The target was a response regulator from a Candidatus Competibacteraceae bacterium.

Target sequence: MIYVIDDDVSIRKALQRLLQSAGLPVCIFPSGDALLATVVPVAADCLIVDMHGPDGTGLELQQRLLQMGVRAPVIFTTGFDSEETRSKARQAGAVAFFLKPVDGQALLDAINSALEQAAP

Starting antibody Fv, with VH and VL each numbered sequentially: VH: QVQLVQSGAEVKKPGSSVKVSCRASGGTFNNYVVSWVRQAPGQGLEWMGGINTLFDTTHYAQKFQGRVTITADASTSTAYMELSSLRSEDTAVYYCARDYDRYIDFRKDARVTFHYWGQGTLVTVSS VL: AIRMTQSPSSVSASVGDRVTITCRASQSIRRRLAWYQQKPGKAPKLLIYSASTLQSGVPSRFSGSGSGTDFTLTISSLQPEDFATYYCQQYYSNPLTFGPGTKVDIK

Computed backbone of the complex, before any changes:
């Protein structure tokens, strides 16, 4: 299952459409709280998480997932790029980091790569 | 949008060293991997090695281990490849190359495709 | 290191022909296979990555297929600008390796 967490309804729906057209099972959520009220991701899943900057709710969600022992790969998206944001995404254990607007094919490649490769 | 500009052609004597530079310009998002590929006249492409400045790792093809040094200077957006103990068979065009710059894959080390290429630097080793 | 081979080493073809180039890896590389086109005096150009994904701006007459050890690049209807040398490249493990190339010449 691919989980998309983004507070922008237009982005959630666009990503859902992209992933469905590629044959990937997808669920969309407006927040990390909404996700965790519904499901606990497993290692076979992948999360696409809006980061909301270097101190944003996306990093909080990843920290909560790690504390829960969730091993699902996380891909962050962001509206802005900074060295601090990149460093925090890496330190949080994300597998990839995208600047918005997200290239659809590149996102599909990153998802497939994340699901095929174990962490080194 | 990303452009890779390499230093100019060089003529070298056997036993000497060469250092080729590769400066990146353009783009709003940086990929931390720079790779070096060479091509001898009439021959195929040969990967020499690459550097990942995010993980501070380097990888070299076994053929070049001990003779090649790949470095990068983030302040100038420039990567370098130095090849020592030059022989006539080192005569080739040397390319720098980078992956796609629209996202960062934190799991990649030097295991990338080559989306952007420099113009190539001819190094001639003449006896 | 993972050895890459290509077949044929060269092919003579006419405009409009279907051209098929094969690439074989010495061990499974899953789908971590890229194809490049190179014209004389020019740097290589990425055509296909992930075995079958067309790079942006590459004409749809190019297609790639395969997984594991056996891969194919197909040009469905050869155009004058397609006369070049084609290389496959694995990016599954270090050291990265290229195939020896396939030259496509005008007949």
């Amino acid at each position: 299952m691919i989980y998309v967490i983004d507070d922008d309804v237009s982005i959630r729906k666009a990503l859902q459409r992209l992933l469905q057209s590629a044959g990937l099972p997808v669920c969309i959520f407006p927040s990390g709280d909404a996700l965790l009220a519904t499901v606990v991701p497993v290692a076979a899943d992948c999360l696409i998480v809006d980061m909301h900057g270097p101190d944003g709710t996306g990093l909080e969600l990843q920290q909560r997932l790690l504390q829960m022992g969730v091993r699902a790969p996380v891909i962050f998206t962001t509206g802005f790029d900074s060295e601090e944001t990149r460093s925090k995404a890496r330190q949080a254990g994300a597998v990839a980091f995208f600047l918005k607007p997200v290239d659809g094919q590149a996102l599909l490649d990153a998802i497939n790569s994340a699901l095929e490769q174990a962490a080194p | 949008q990303v452009q890779l500009v390499q230093s100019g052609a060089e003529v070298k004597k056997p036993g000497s060293s060469v250092k080729v530079s590769c400066r990146a310009s353009g783009g709003t998002f940086n990929n931390y991997v720079v790779s070096w590929v060479r091509q001898a006249p009439g021959q195929g492409l040969e990967w020499m090695g690459g550097i990942n400045t995010l993980f501070d790792t380097t990888h070299y093809a076994q053929k070049f281990q001990g003779r090649v040094t790949i470095t990068a200077d983030a302040s100038t957006s420039t990567a370098y490849m130095e090849l020592s103990s030059l022989r006539s068979e080192d005569t080739a065009v040397y390319y720098c190359a980078r992956d796609y710059d629209r996202y960062i894959d934190f799991r990649k080390d030097a295991r990338v495709t080559f989306h952007y290429w420099g113009q190539g630097t001819l190094v001639t080793v003449s006896s | 290191a993972i050895r890459m081979t290509q077949s044929p080493s060269s092919v003579s073809a006419s405009v409009g022909d279907r051209v098929t180039i094969t690439c074989r890896a010495s061990q499974s590389i899953r789908r971590r296979l890229a194809w490049y086109q190179q014209k004389p005096g020019k740097a290589p150009k990425l055509l296909i990555y992930s075995a079958s994904t067309l790079q942006s701006g590459v004409p749809s007459r190019f297609s790639g297929s395969g997984s594991g050890t056996d891969f194919t690049l197909t040009i469905s209807s050869l155009q004058p600008e397609d006369f070049a040398t084609y290389y496959c490249q694995q990016y599954y493990s270090n050291p990265l390796t290229f195939g020896p190339g396939t030259k496509v010449d005008i007949k």

All structures and binding outcomes described here were computed, and none was measured.

In trial 1, VH R102→E and VH Y103→F left computed binding about level, and neither swap was kept. Phenylalanine retained the tyrosine's packing against target F98, A106 and A110 and added A96, suggesting that the hydroxyl was dispensable. VH R102 had only grazed the target, while glutamate packed against target A106 but brought its negative charge close to target D103.

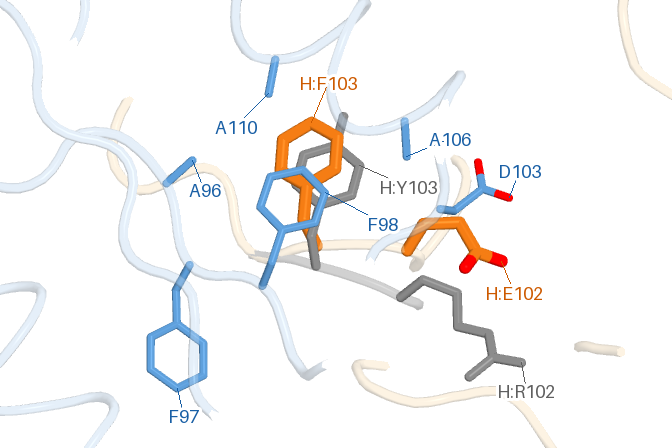
VH R102→E and Y103→F near target F98, D103, A106 and A110, with old side chains gray, new ones orange and target residues blue. Only one of the repeated predictions is pictured each time, with dashes for its possible hydrogen bonds; a bond that most other predictions lack is treated as absent in the text.

Trial 2 paired VH L54→F with VL S50→Y, and the modelled interaction got weaker. VH L54 had lain against target R90 and hydrogen-bonded to it through the backbone, whereas VL S50 had no stable contact. The variant could not be placed reliably, so the effect of either added ring was unclear.

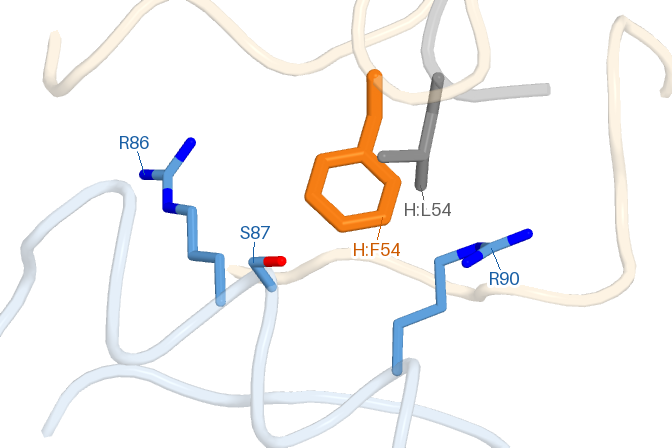
VH L54→F beside target R86, S87 and R90.

With VH Y103→R and VL R32→T in trial 3, computed binding fell sharply. No dependable pose emerged, but a charged side chain probably suited the nonpolar patch around target F98 poorly. Threonine may also have been too short to keep the hydrogen bond from VL R32 to target S113.

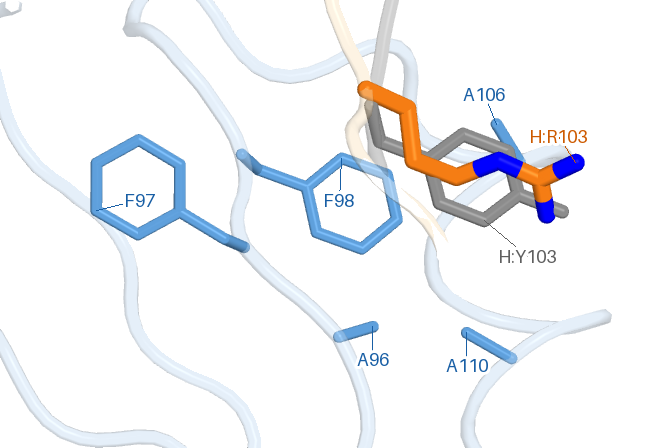
VH Y103→R near target F98, A106 and A110.

Trial 4 introduced VH T28→Y and VH I104→Y, which weakened the modelled interaction. VH T28 had only brushed target L99, but VH I104 had rested against target R86 and F97, with a main-chain hydrogen bond to F97. A bulky ring may have disturbed that fit, although the new pose was uncertain.

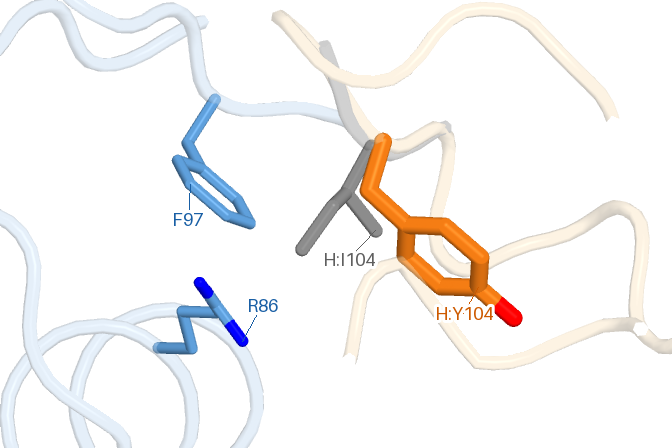
VH I104→Y beside target R86 and F97.

VH N30→S and VH Y103→Q, in trial 5, lowered computed binding and left the pose unresolved. VH N30 had scarcely reached target R86, so replacing the well-packed ring at VH 103 with a polar amide seemed the likelier cause, though the swaps were not separated.

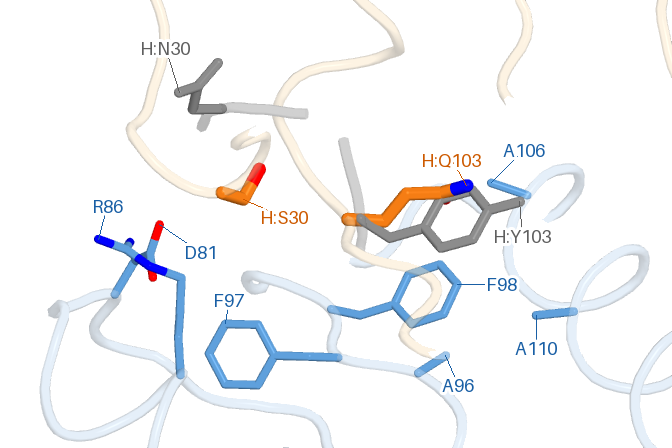
VH N30→S and Y103→Q with target R86, F98, A106 and A110.

Trial 6 combined VH F29→V with VH Y100→K, and computed binding went down. VH F29 had covered target D81, F97 and L99, a span that valine probably could not match. VH Y100 had made only glancing contact with target D103. Neither replacement could be located with confidence.

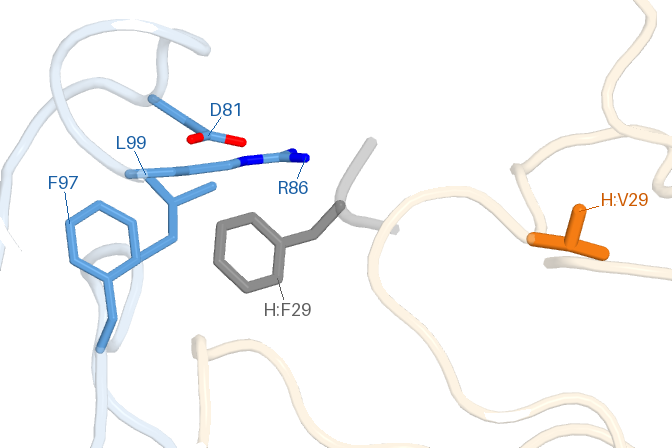
VH F29→V near target D81, F97 and L99, with the variant overlaid on the earlier pose.

After VH F106→I and VL R32→L in trial 7, the modelled interaction was much weaker. VH F106 had nestled among target A89, R90 and A94 through F97, its backbone hydrogen-bonded to that of V95. The pose was unreliable, but isoleucine plausibly filled this site less well, and leucine had no polar group to offer target S113.

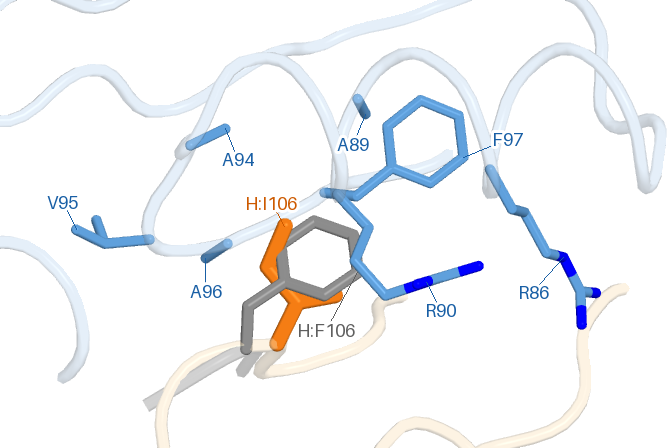
VH F106→I among target A89, R90 and A94 through F97.

Trial 8 joined VH Y103→F to VH I104→V; computed binding declined, and no clear pose was found. Because phenylalanine had been tolerated in trial 1, albeit with another partner, suspicion fell on valine, which offered less hydrocarbon surface to target R86 and F97.

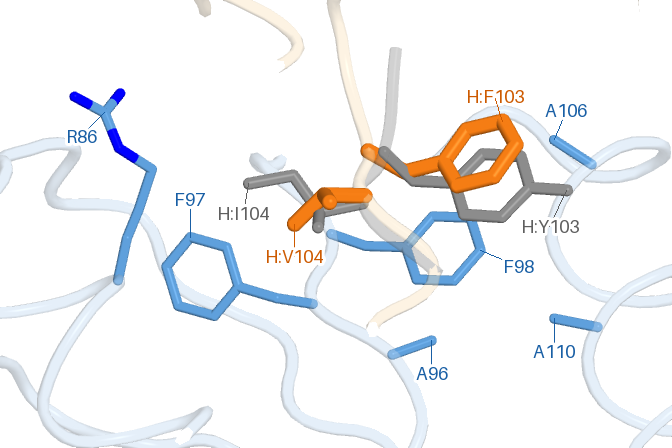
VH Y103→F and I104→V near target R86, F97, F98 and A110.

In trial 9, VH L54→G and VH Y100→W greatly weakened the modelled interaction. Glycine removed the side chain that had leaned on target R90 and may have loosened CDR-H2, while tryptophan added bulk near target D103. Without a trustworthy pose, these possibilities could not be distinguished.

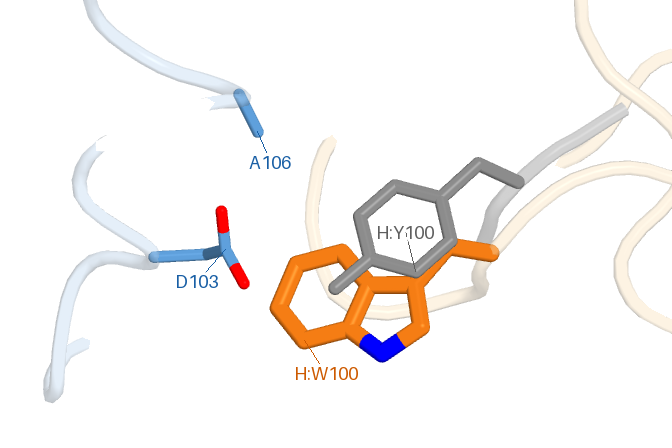
VH Y100→W near target D103 and A106.

Trial 10 made the swaps VL R32→I and VL T53→V, and computed binding dropped. The originals had respectively hydrogen-bonded to target S113 and packed against target Q105. Their nonpolar replacements may have matched this polar surface poorly, but the binding geometry remained undetermined.

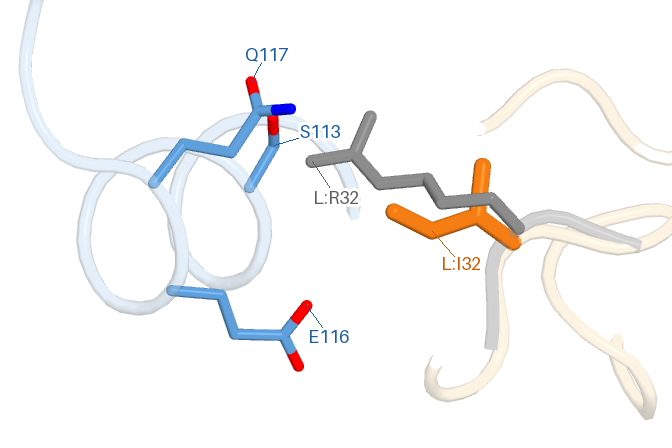
VL R32→I near target S113, E116 and Q117, with the variant overlaid on the earlier pose.

In trial 11, VH T28→P and VH I104→K sent computed binding steeply down, with no credible pose. Lysine would have put a positive charge beside target R86 in place of isoleucine's nonpolar packing, and proline may have constrained CDR-H1.

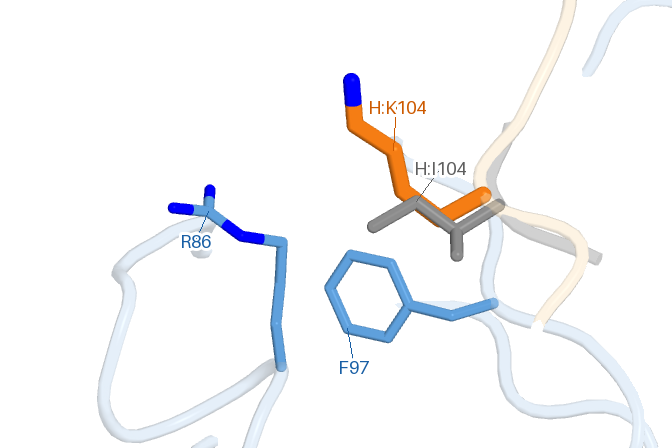
VH I104→K beside target R86 and F97.

Trial 12 brought VH F55→T and VH Y100→E, and the modelled interaction got stronger. Both swaps were carried forward as the best design so far. VH F55 had packed against target R90 and VH Y100 had skimmed target D103, yet neither replacement touched the target consistently, so these contacts did not explain the gain. In this design, VH F29 and Y32 also lacked stable contacts, while VH R102 formed a salt bridge with target D109.

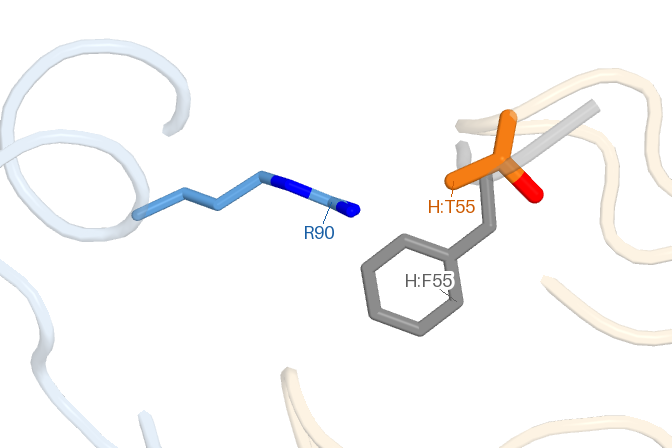
VH F55→T near target R90.

Trial 13 added VH F29→A and VH Y103→F, and computed binding went down relative to the best design so far. Alanine just reached target R86. Phenylalanine kept the packing against target A96, F98, A106 and A110 and extended it to D109, while VL R32 gained contact with target E116. The contacts gave no evident reason for the decline.

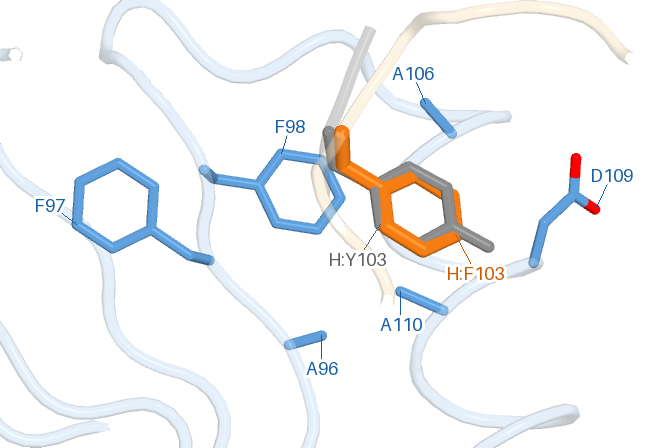
VH Y103→F near target A96, F98, A106, D109 and A110.

With VH N30→S and VH Y32→L in trial 14, the modelled interaction weakened. Neither original had held a steady contact; serine now hydrogen-bonded to target E83, and leucine grazed target R86. The binder shifted, gaining backbone hydrogen bonds from VH D101 to target R86 and from VH R102 to target L99, plus a salt bridge between VL R30 and target E116. However, VH R102 lost target A106 and D109, and VH Y103 lost target A96, which may have outweighed those gains.

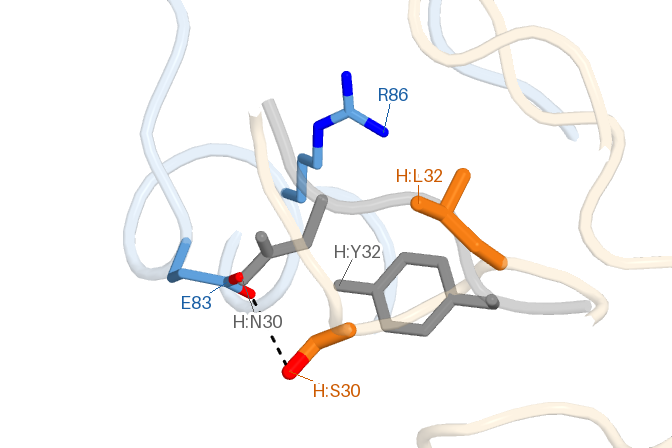
VH N30→S and Y32→L near target E83 and R86, with the old binder overlaid on the new pose.

Trial 15 paired VH Y103→M with VL Y49→H, producing a large fall in computed binding and an ill-defined pose. Methionine, though nonpolar, lacked the flat ring that had lain against target F98. Histidine may have been too short to reproduce the hydrogen bond and packing of VL Y49 with target D109.

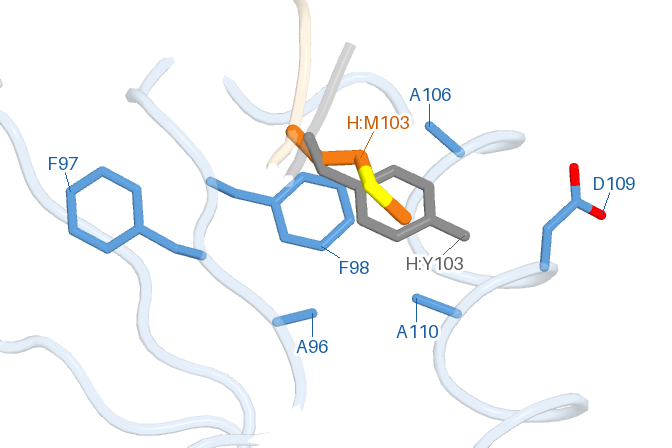
VH Y103→M near target A96, F98, A106 and A110.

In trial 16, VH F29→Y and VH R107→L raised computed binding, and both joined the best design so far. Unlike the phenylalanine it replaced, tyrosine packed against target L99 and hydrogen-bonded to its backbone, plausibly anchoring CDR-H1; VH T28 also gained a backbone hydrogen bond to target R86. Leucine gave up arginine's hydrogen bond to the backbone of target S113 but preserved packing against V95 and Q117, suggesting that a hydrocarbon side chain sufficed. Neither swap could be credited alone.

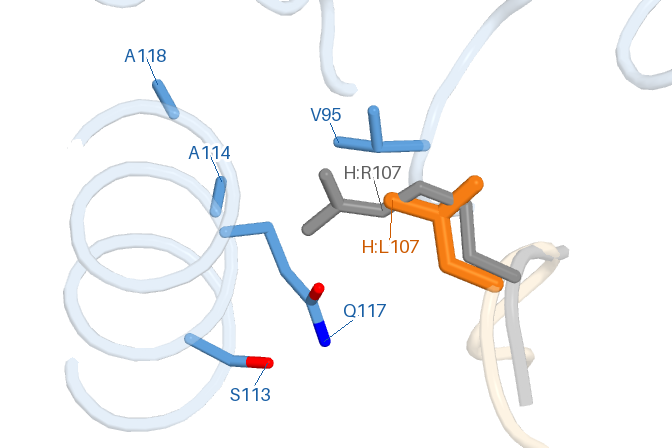
VH R107→L near target V95, S113 and Q117.

Trial 17 applied VH T28→P and VH L54→F, and the modelled interaction became far weaker. Proline lost the backbone hydrogen bond to target R86, and VH R102 lost its salt bridge with target D109. These losses may have mattered more than phenylalanine's added packing against target R86 and backbone hydrogen bond to R90.

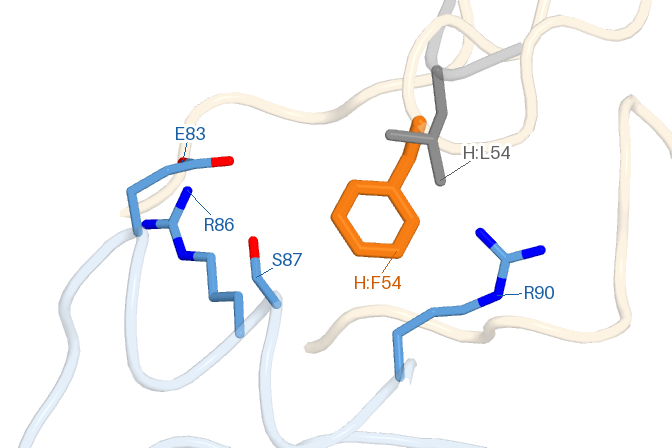
VH T28→P and L54→F, shown in a close-up of position 54 with target E83, R86, S87 and R90.

The best design overall came from trial 16 and carried VH F29→Y, F55→T, Y100→E and R107→L. Its computed binding was far above that of the start, and its interface was predicted with moderate confidence.

Final sequence: VH: QVQLVQSGAEVKKPGSSVKVSCRASGGTYNNYVVSWVRQAPGQGLEWMGGINTLTDTTHYAQKFQGRVTITADASTSTAYMELSSLRSEDTAVYYCARDEDRYIDFLKDARVTFHYWGQGTLVTVSS VL: AIRMTQSPSSVSASVGDRVTITCRASQSIRRRLAWYQQKPGKAPKLLIYSASTLQSGVPSRFSGSGSGTDFTLTISSLQPEDFATYYCQQYYSNPLTFGPGTKVDIK

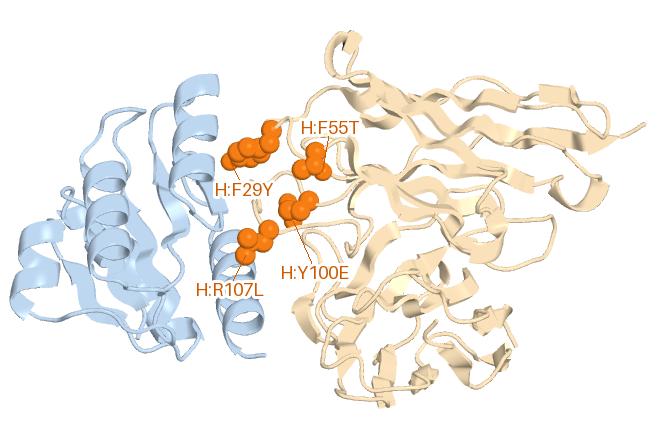
The final complex, with the target pale blue, the binder pale orange and side chains differing from the start as orange spheres.

The predictions favored a nonpolar CDR-H3 lying along target A94 to F98: an aromatic ring at VH 103 against F98, A106 and A110, isoleucine at VH 104 against R86 and F97, and phenylalanine at VH 106 beside A89 and R90. Main-chain hydrogen bonds to target V95 and F97 accompanied this packing. Around it, the favored design placed VH Y29 at target L99, VH L54 at R90 and VH L107 at V95 and Q117, while VH T28 and N30 hydrogen-bonded to target R86, and N30 also to E83. The target's acidic residues were met by VH R102 at D103 and D109, VL R32 at E116 and the hydroxyl of VL Y49 at D109.

Because every swap was tested in a pair, the cautions remained inferences. The predictions disfavored variants with a nonaromatic residue at VH 103 or 106, a change of size or charge at VH 104, a small side chain at VH 29, proline at VH 28, phenylalanine or glycine at VH 54, or loss of arginine at VL 32.